Engineer: Which surface does the binder cover on this target, a Knr4/Smi1-like domain-containing protein from Gammaproteobacteria?

The target sequence is MEILEKLEKKYQIMLPKTYKRWFIEGGQKNDSFIGTDIDEPYLNELNDWAKELLEDSGSEYILPENAFVFAMHQGYQFMYFICDGHDDPEVWYYIEDEPMPVVKWKSFSDFIHESV

The starting binder, a 74-residue minibinder, is QSLSFASEIKYKEARKYGSYKNIIELKELGEKEGDEELKNFIKKLQQKPSSQYTEEEVEKLKKYVKRLNELKKQ

Structure prediction before any mutation:
């Protein structure tokens, strides 16, 4: 709860309802996320780390100001969504040395179902 | 809360040397040469995010990557 409010203030965003519910219910503590920053203490660093990875990979992609990177696996791949008011947004995926991120899940709910 | 300066340097090195390409190539090297120490080390690193590697783990990773690069020159 408190970390989610801090993130919304830091990035001037409103986090999707499906993400907040999943986080509050402890979804980020699933063993399928071994090797992945998806929870405290580094959750508030992931947007910056994603921007660094894009730059280091030579990608021309610019992470939108209303993007929230919610997962970074091993420092070379990350997942994010756009905080544009949708309750259950598409989930984008980037891995180092690719030119552009892609939509990998049609919704955050789909991401949740695949991680269970 | 921001990372300390020392922690930021450690993380940047962990990401640089623990890149996707390096990890894949080190896995392949461990299998090709039957290097159980290297194989076990990579397995251990993959059990946590690179943000949580210790300074000692980062230094060992750097040594393996330097070895990998020397072999590629041959």
């Amino acid at each position: 709860m408190e970390i989610l409010e801090k993130l919304e203030k830091k990035y001037q965003i409103m986090l999707p309802k499906t993400y907040k519910r999943w986080f509050i219910e402890g979804g980020q503590k699933n063993d399928s996320f071994i090797g992945t920053d998806i929870d405290e203490p580094y959750l508030n660093e992931l947007n910056d780390w994603a921007k660094e990875l894009l730059e280091d990979s030579g990608s021309e992609y610019i992470l939108p100001e209303n993007a929230f990177v919610f997962a970074m696996h091993q420092g070379y791949q990350f997942m994010y969504f756009i905080c544009d008011g949708h309750d259950d947004p598409e989930v984008w995926y980037y891995i180092e040395d690719e030119p552009m991120p892609v939509v990998k899940w049609k919704s955050f709910s789909d991401f949740i179902h695949e991680s269970v | 809360q921001s990372l300390s300066f020392a922690s930021e340097i450690k993380y940047k090195e962990a990401r640089k040397y623990g890149s996707y390409k390096n990890i894949i190539e080190l896995k392949e090297l461990g299998e090709k040469e039957g290097d159980e120490e290297l194989k076990n080390f990579i397995k251990k690193l993959q059990q946590k995010p690179s943000s949580q590697y210790t300074e000692e783990e980062v230094e060992k990773l750097k040594k393996y990557v330097k070895r990998l690069n020397e072999l590629k020159k041959q």

Analyst: The site combines a helical stretch carrying W49, E52 and D56, strand residues Y76 and I95, and loops bearing T36, D37, Y42, Q74, G75 and E96. It mixes acidic side chains with aromatic and other nonpolar ones. All structures and outcomes here are computed, and none has been tested experimentally.

Engineer: Each step is compared with the parent sequence, the best design so far. What does L3E do, in a binder loop?

Analyst: Predicted binding stays about the same, so the parent stands. The starting design has no reliable placement on the target, and exchanging this nonpolar side chain for an acid doesn't supply one.

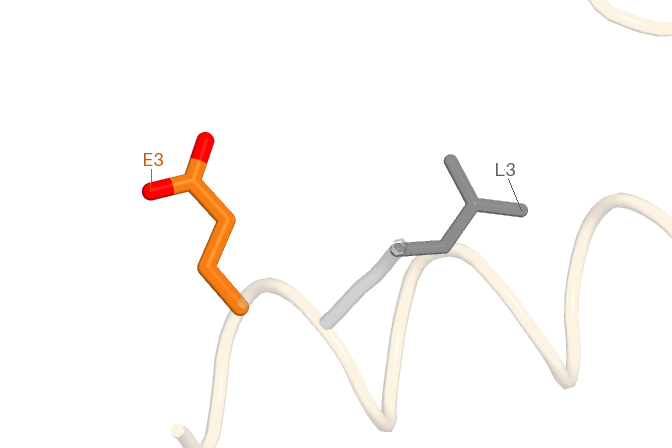
L3E with the old binder overlaid on the new pose and no target residue near enough to draw; close-ups show old side chains in gray, new ones in orange and target residues in blue. Throughout, dashed lines are the polar contacts of just the one model drawn; a bond that most other predictions lack is treated as absent in the text.

Engineer: What about L3N+L45F+Y53F?

Analyst: The combination is predicted to impair binding and is dropped. It makes loop position 3 polar, puts a ring in helix 3 and removes a hydroxyl from loop position 53. Neither design docks convincingly, and the three effects can't be separated.

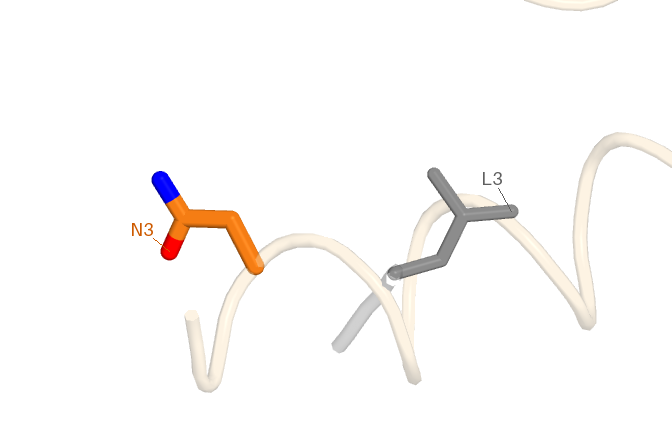
L3N with the old binder overlaid on the new pose and no target residue near enough to draw.

Engineer: And L45R alone, in helix 3?

Analyst: It leaves predicted binding essentially unchanged and isn't kept. Where leucine had no dependable contacts, arginine hydrogen-bonds to the target's Q74 through both backbone and side chain. Those bonds bring no evident overall gain.

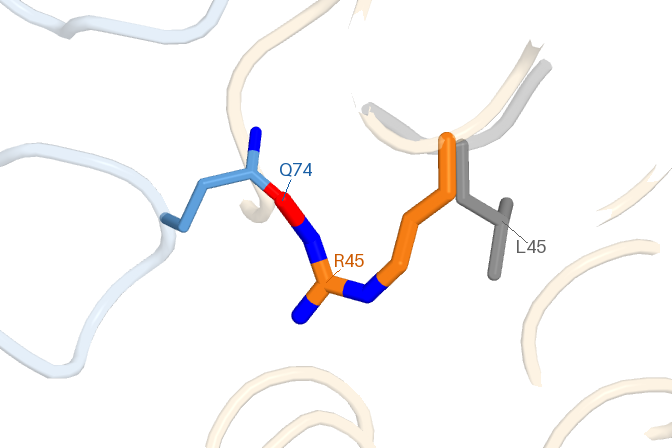
L45R beside target residue Q74.

Engineer: How does S19V fare, in the loop before helix 2?

Analyst: It is predicted to impair binding, so serine stays. Valine replaces a small hydroxyl side chain with a branched, nonpolar one, but both placements are too uncertain to show why that matters.

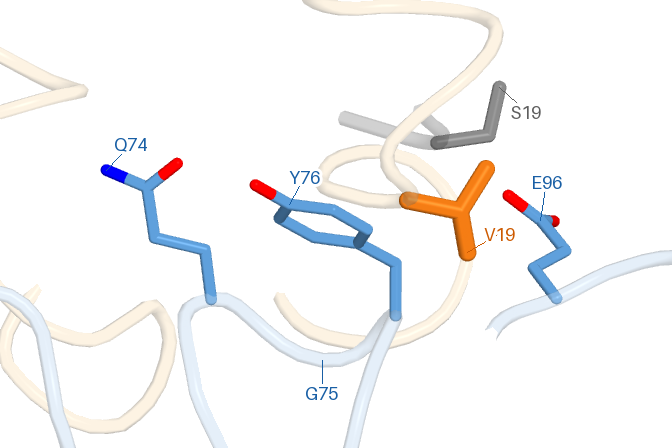
S19V with target residues Q74, G75, Y76 and E96.

Engineer: Suppose all three helices change, with K12F+Y20E+Q47H?

Analyst: Predicted binding is impaired, and the parent remains. Helix 1 loses a positive charge, helix 2 gains a negative one and helix 3 gains a histidine. That shift might suit an acidic site poorly, though no trustworthy pose supports the idea.

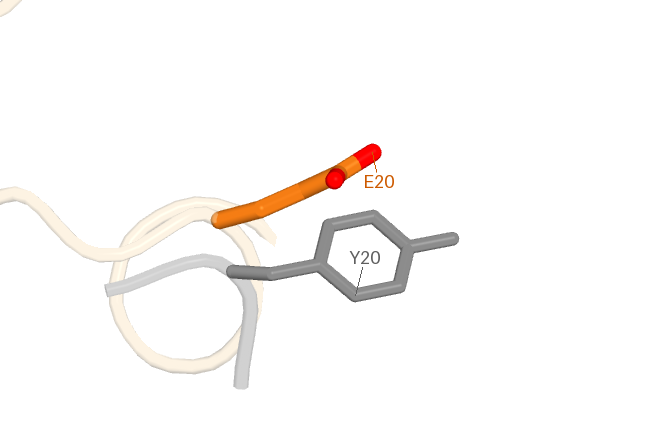
Y20E with the old binder overlaid on the new pose and no target residue near enough to draw.

Engineer: What happens with Y11R+G18F+Q47K?

Analyst: This set is also predicted to impair binding and is discarded. It adds positive charges to helices 1 and 3 and a bulky ring in place of a helix 1 glycine. The binder still has no settled position, so extra positive charge isn't sufficient in this combination.

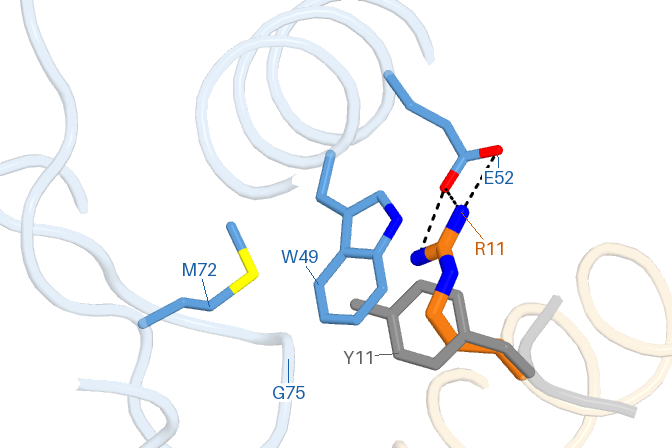
Y11R with target residues W49, E52, M72 and G75.

Engineer: And R15E, in helix 1?

Analyst: Reversing that charge is predicted to impair binding, so arginine is retained. An acid could be repelled by the target's acids, but there are no reliable contacts to check this against.

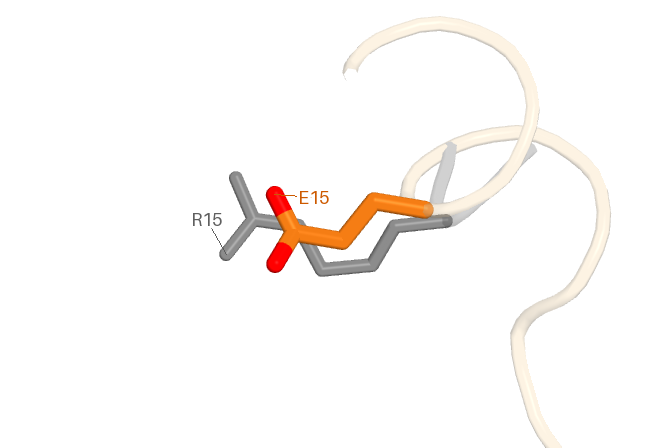
R15E with the old binder overlaid on the new pose and no target residue near enough to draw.

Engineer: What does S51F do, in the loop after helix 3?

Analyst: The prediction is impaired binding, and the substitution is left behind. Phenylalanine is much larger than serine and has no hydroxyl for hydrogen bonding. With both poses uncertain, the cause stays open.

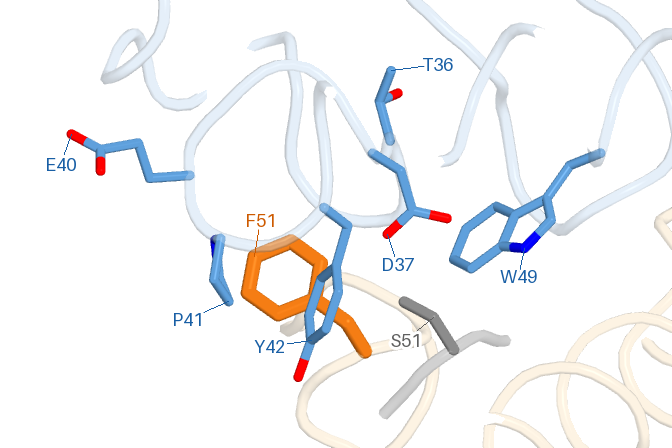
S51F with target residues including T36, D37, Y42 and W49.

Engineer: How about R15K?

Analyst: Lysine is predicted to impair binding too, and the parent is unchanged. Since it preserves the charge, charge alone can't explain both results at position 15. Arginine's broad guanidinium group may matter, although neither design has a well-defined pose.

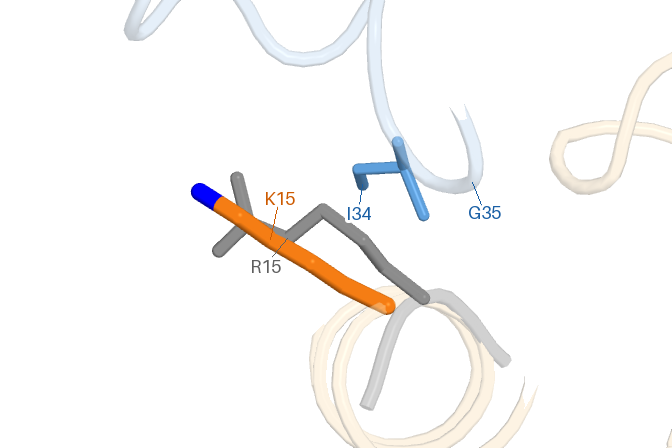
R15K with the old binder overlaid on the new pose, alongside target residues I34 and G35.

Engineer: What comes of S50R, in the loop after helix 3?

Analyst: It is predicted to improve binding, and this design becomes the parent sequence. Serine had no dependable contacts, whereas arginine lies against the target's Q74 and G75. Glycine leaves its backbone exposed, and a long side chain can plausibly cover that patch.

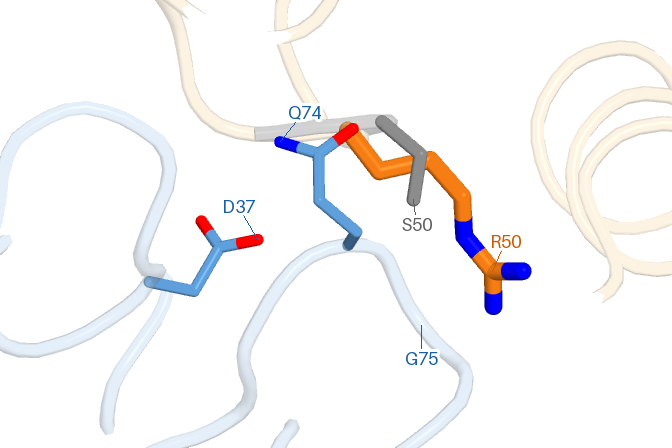
S50R with target residues D37, Q74 and G75.

Engineer: With R50 in place, what about K21V in helix 2?

Analyst: Valine is predicted to impair binding, so K21 stays. The lysine only grazes the target's E96, yet without it the pose becomes uncertain. Its charge may help near that acid, or the branched valine may suit the helix less well.

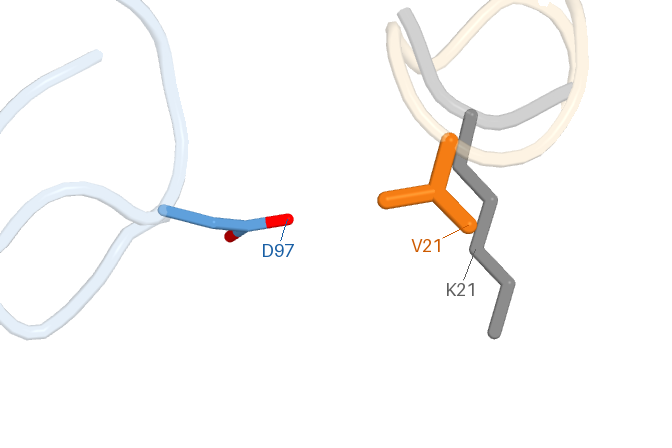
K21V beside target residue D97.

Engineer: And its neighbor, with Y20L?

Analyst: Predicted binding improves, and L20 joins R50 in the parent. Like tyrosine, leucine rests against the target's Y76, I95 and E96 and hydrogen-bonds to E96 through its backbone. Elsewhere, the binder's R15 gains packing against the target's E52. The smaller side chain may let the binder settle better, though the local contacts don't explain the gain.

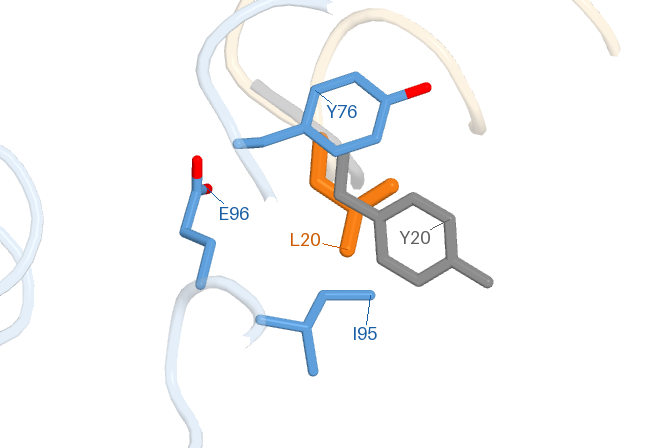
Y20L with target residues Y76, I95 and E96.

Engineer: What does L45K do in helix 3?

Analyst: It is predicted to impair binding and isn't adopted. Both leucine and lysine just brush the target's Q74. The binder's L3 gains contacts with the target's Y42 and E45, and its P49 with G35, but R50 loses its packing against G75. That loss may outweigh the gains, though the cause is uncertain.

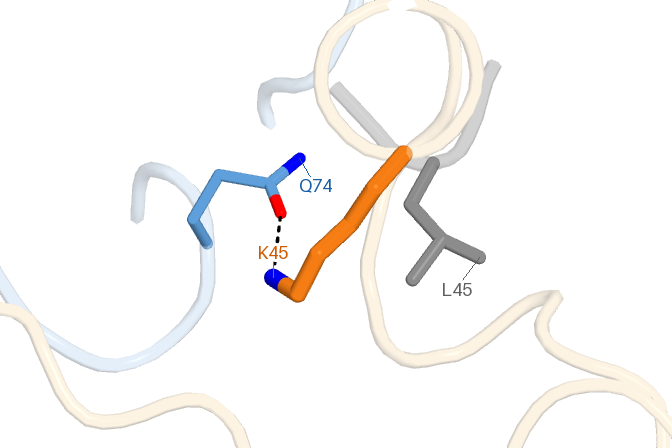
L45K beside target residue Q74.

Engineer: What about R15N+S19Y+P49N?

Analyst: Together they are predicted to impair binding severely, so the parent holds. In the parent, R15 packs against the target's E52 and forms salt bridges with E52 and D56. The binder's S19 lightly touches Y76 and E96, and its P49 sits against T36 and D37. The variant has no reliable pose. Asparagine can't form those salt bridges, but no single substitution can be blamed.

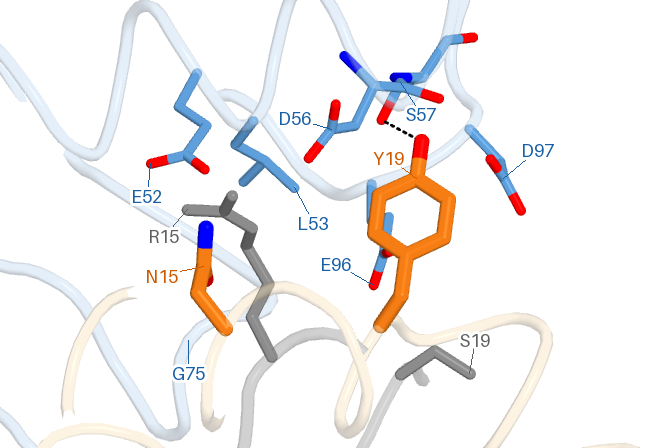
S19Y and R15N with target residues including E52, D56, G75 and E96.

Engineer: And P49H by itself, in the loop after helix 3?

Analyst: That one substitution is predicted to impair binding sharply, and proline is kept. Its packing against the target's T36 and D37 gives way to an uncertain pose. Proline is compact and restricts the backbone, so it probably both fits this spot and shapes the loop carrying R50. That would also fit the result for the set containing P49N.

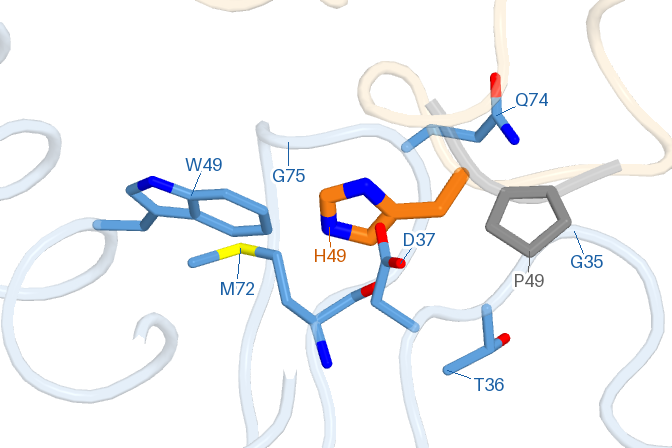
P49H with the variant overlaid on the earlier design's pose, among target residues including G35, T36, D37 and W49.

Engineer: What happens with E8K+K12R+R50M?

Analyst: They are predicted to improve binding greatly, and all three are carried forward. In helix 1, neither E8 nor K12 had a steady target contact. Now K8 grazes the target's E45, and R12 forms a salt bridge with E52. In the loop, M50 keeps the packing against Q74 and G75 but loses arginine's hydrogen bond to the Q74 backbone. The binder's L3 also gains packing against Y42 and E45, plus a hydrogen bond from its backbone to E45.

A more positive helix 1 plausibly suits the acidic target helix, while methionine preserves reach at position 50. The credit belongs to the set, since none is tried alone.

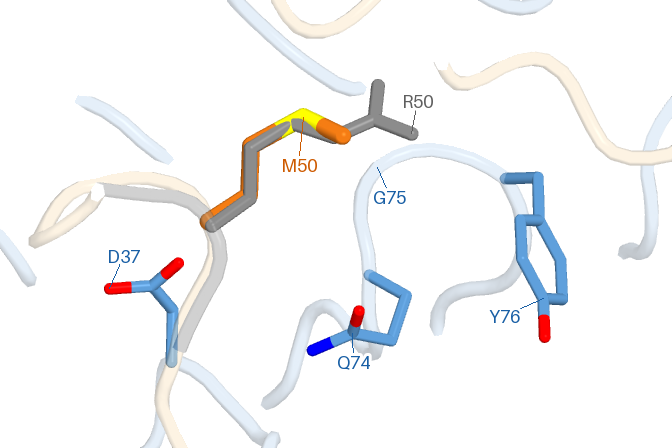
R50M with target residues D37, Q74, G75 and Y76.

Engineer: Which design is best overall?

Analyst: The one carrying E8K+K12R+Y20L+S50M. Its predicted binding is far better than the starting design's, and its modelled interface is well defined.

Its sequence is QSLSFASKIKYREARKYGSLKNIIELKELGEKEGDEELKNFIKKLQQKPMSQYTEEEVEKLKKYVKRLNELKKQ

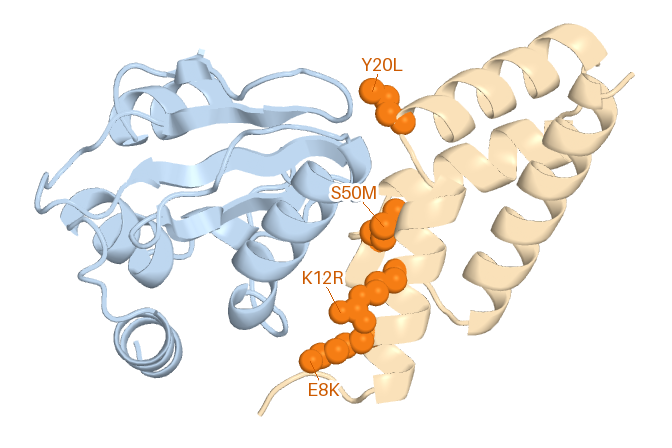
The whole final complex, with the target in pale blue, the binder in pale orange and side chains that differ from the start as orange spheres.

Engineer: So what does this target want from a binder?

Analyst: The predictions favor arginines on helix 1 facing the target's acids, with R12 reaching E52 and R15 reaching both E52 and D56. They favor nonpolar or aromatic cover nearby: the binder's L3 against Y42, E45 and W49, and its Y11 against W49. At binder position 20, leucine is preferred to tyrosine against Y76, I95 and E96.

The end of helix 3 and the following loop carry much of the rest. The predictions favor proline at 49 against the target's T36 and D37, and a long side chain at 50, arginine or methionine, over Q74 and G75. The binder's small, polar S51 hydrogen-bonds to D37 and nestles against Y42 and W49. Its Q46, K48 backbone and Y53 engage Q74, while Q47 rests on I34, although those roles aren't tested individually.

The predictions argue most strongly against disturbing P49, and also against K21V and L45K. R15E, R15K, S19V and S51F are disfavored too, though that evidence comes from designs without a reliable pose.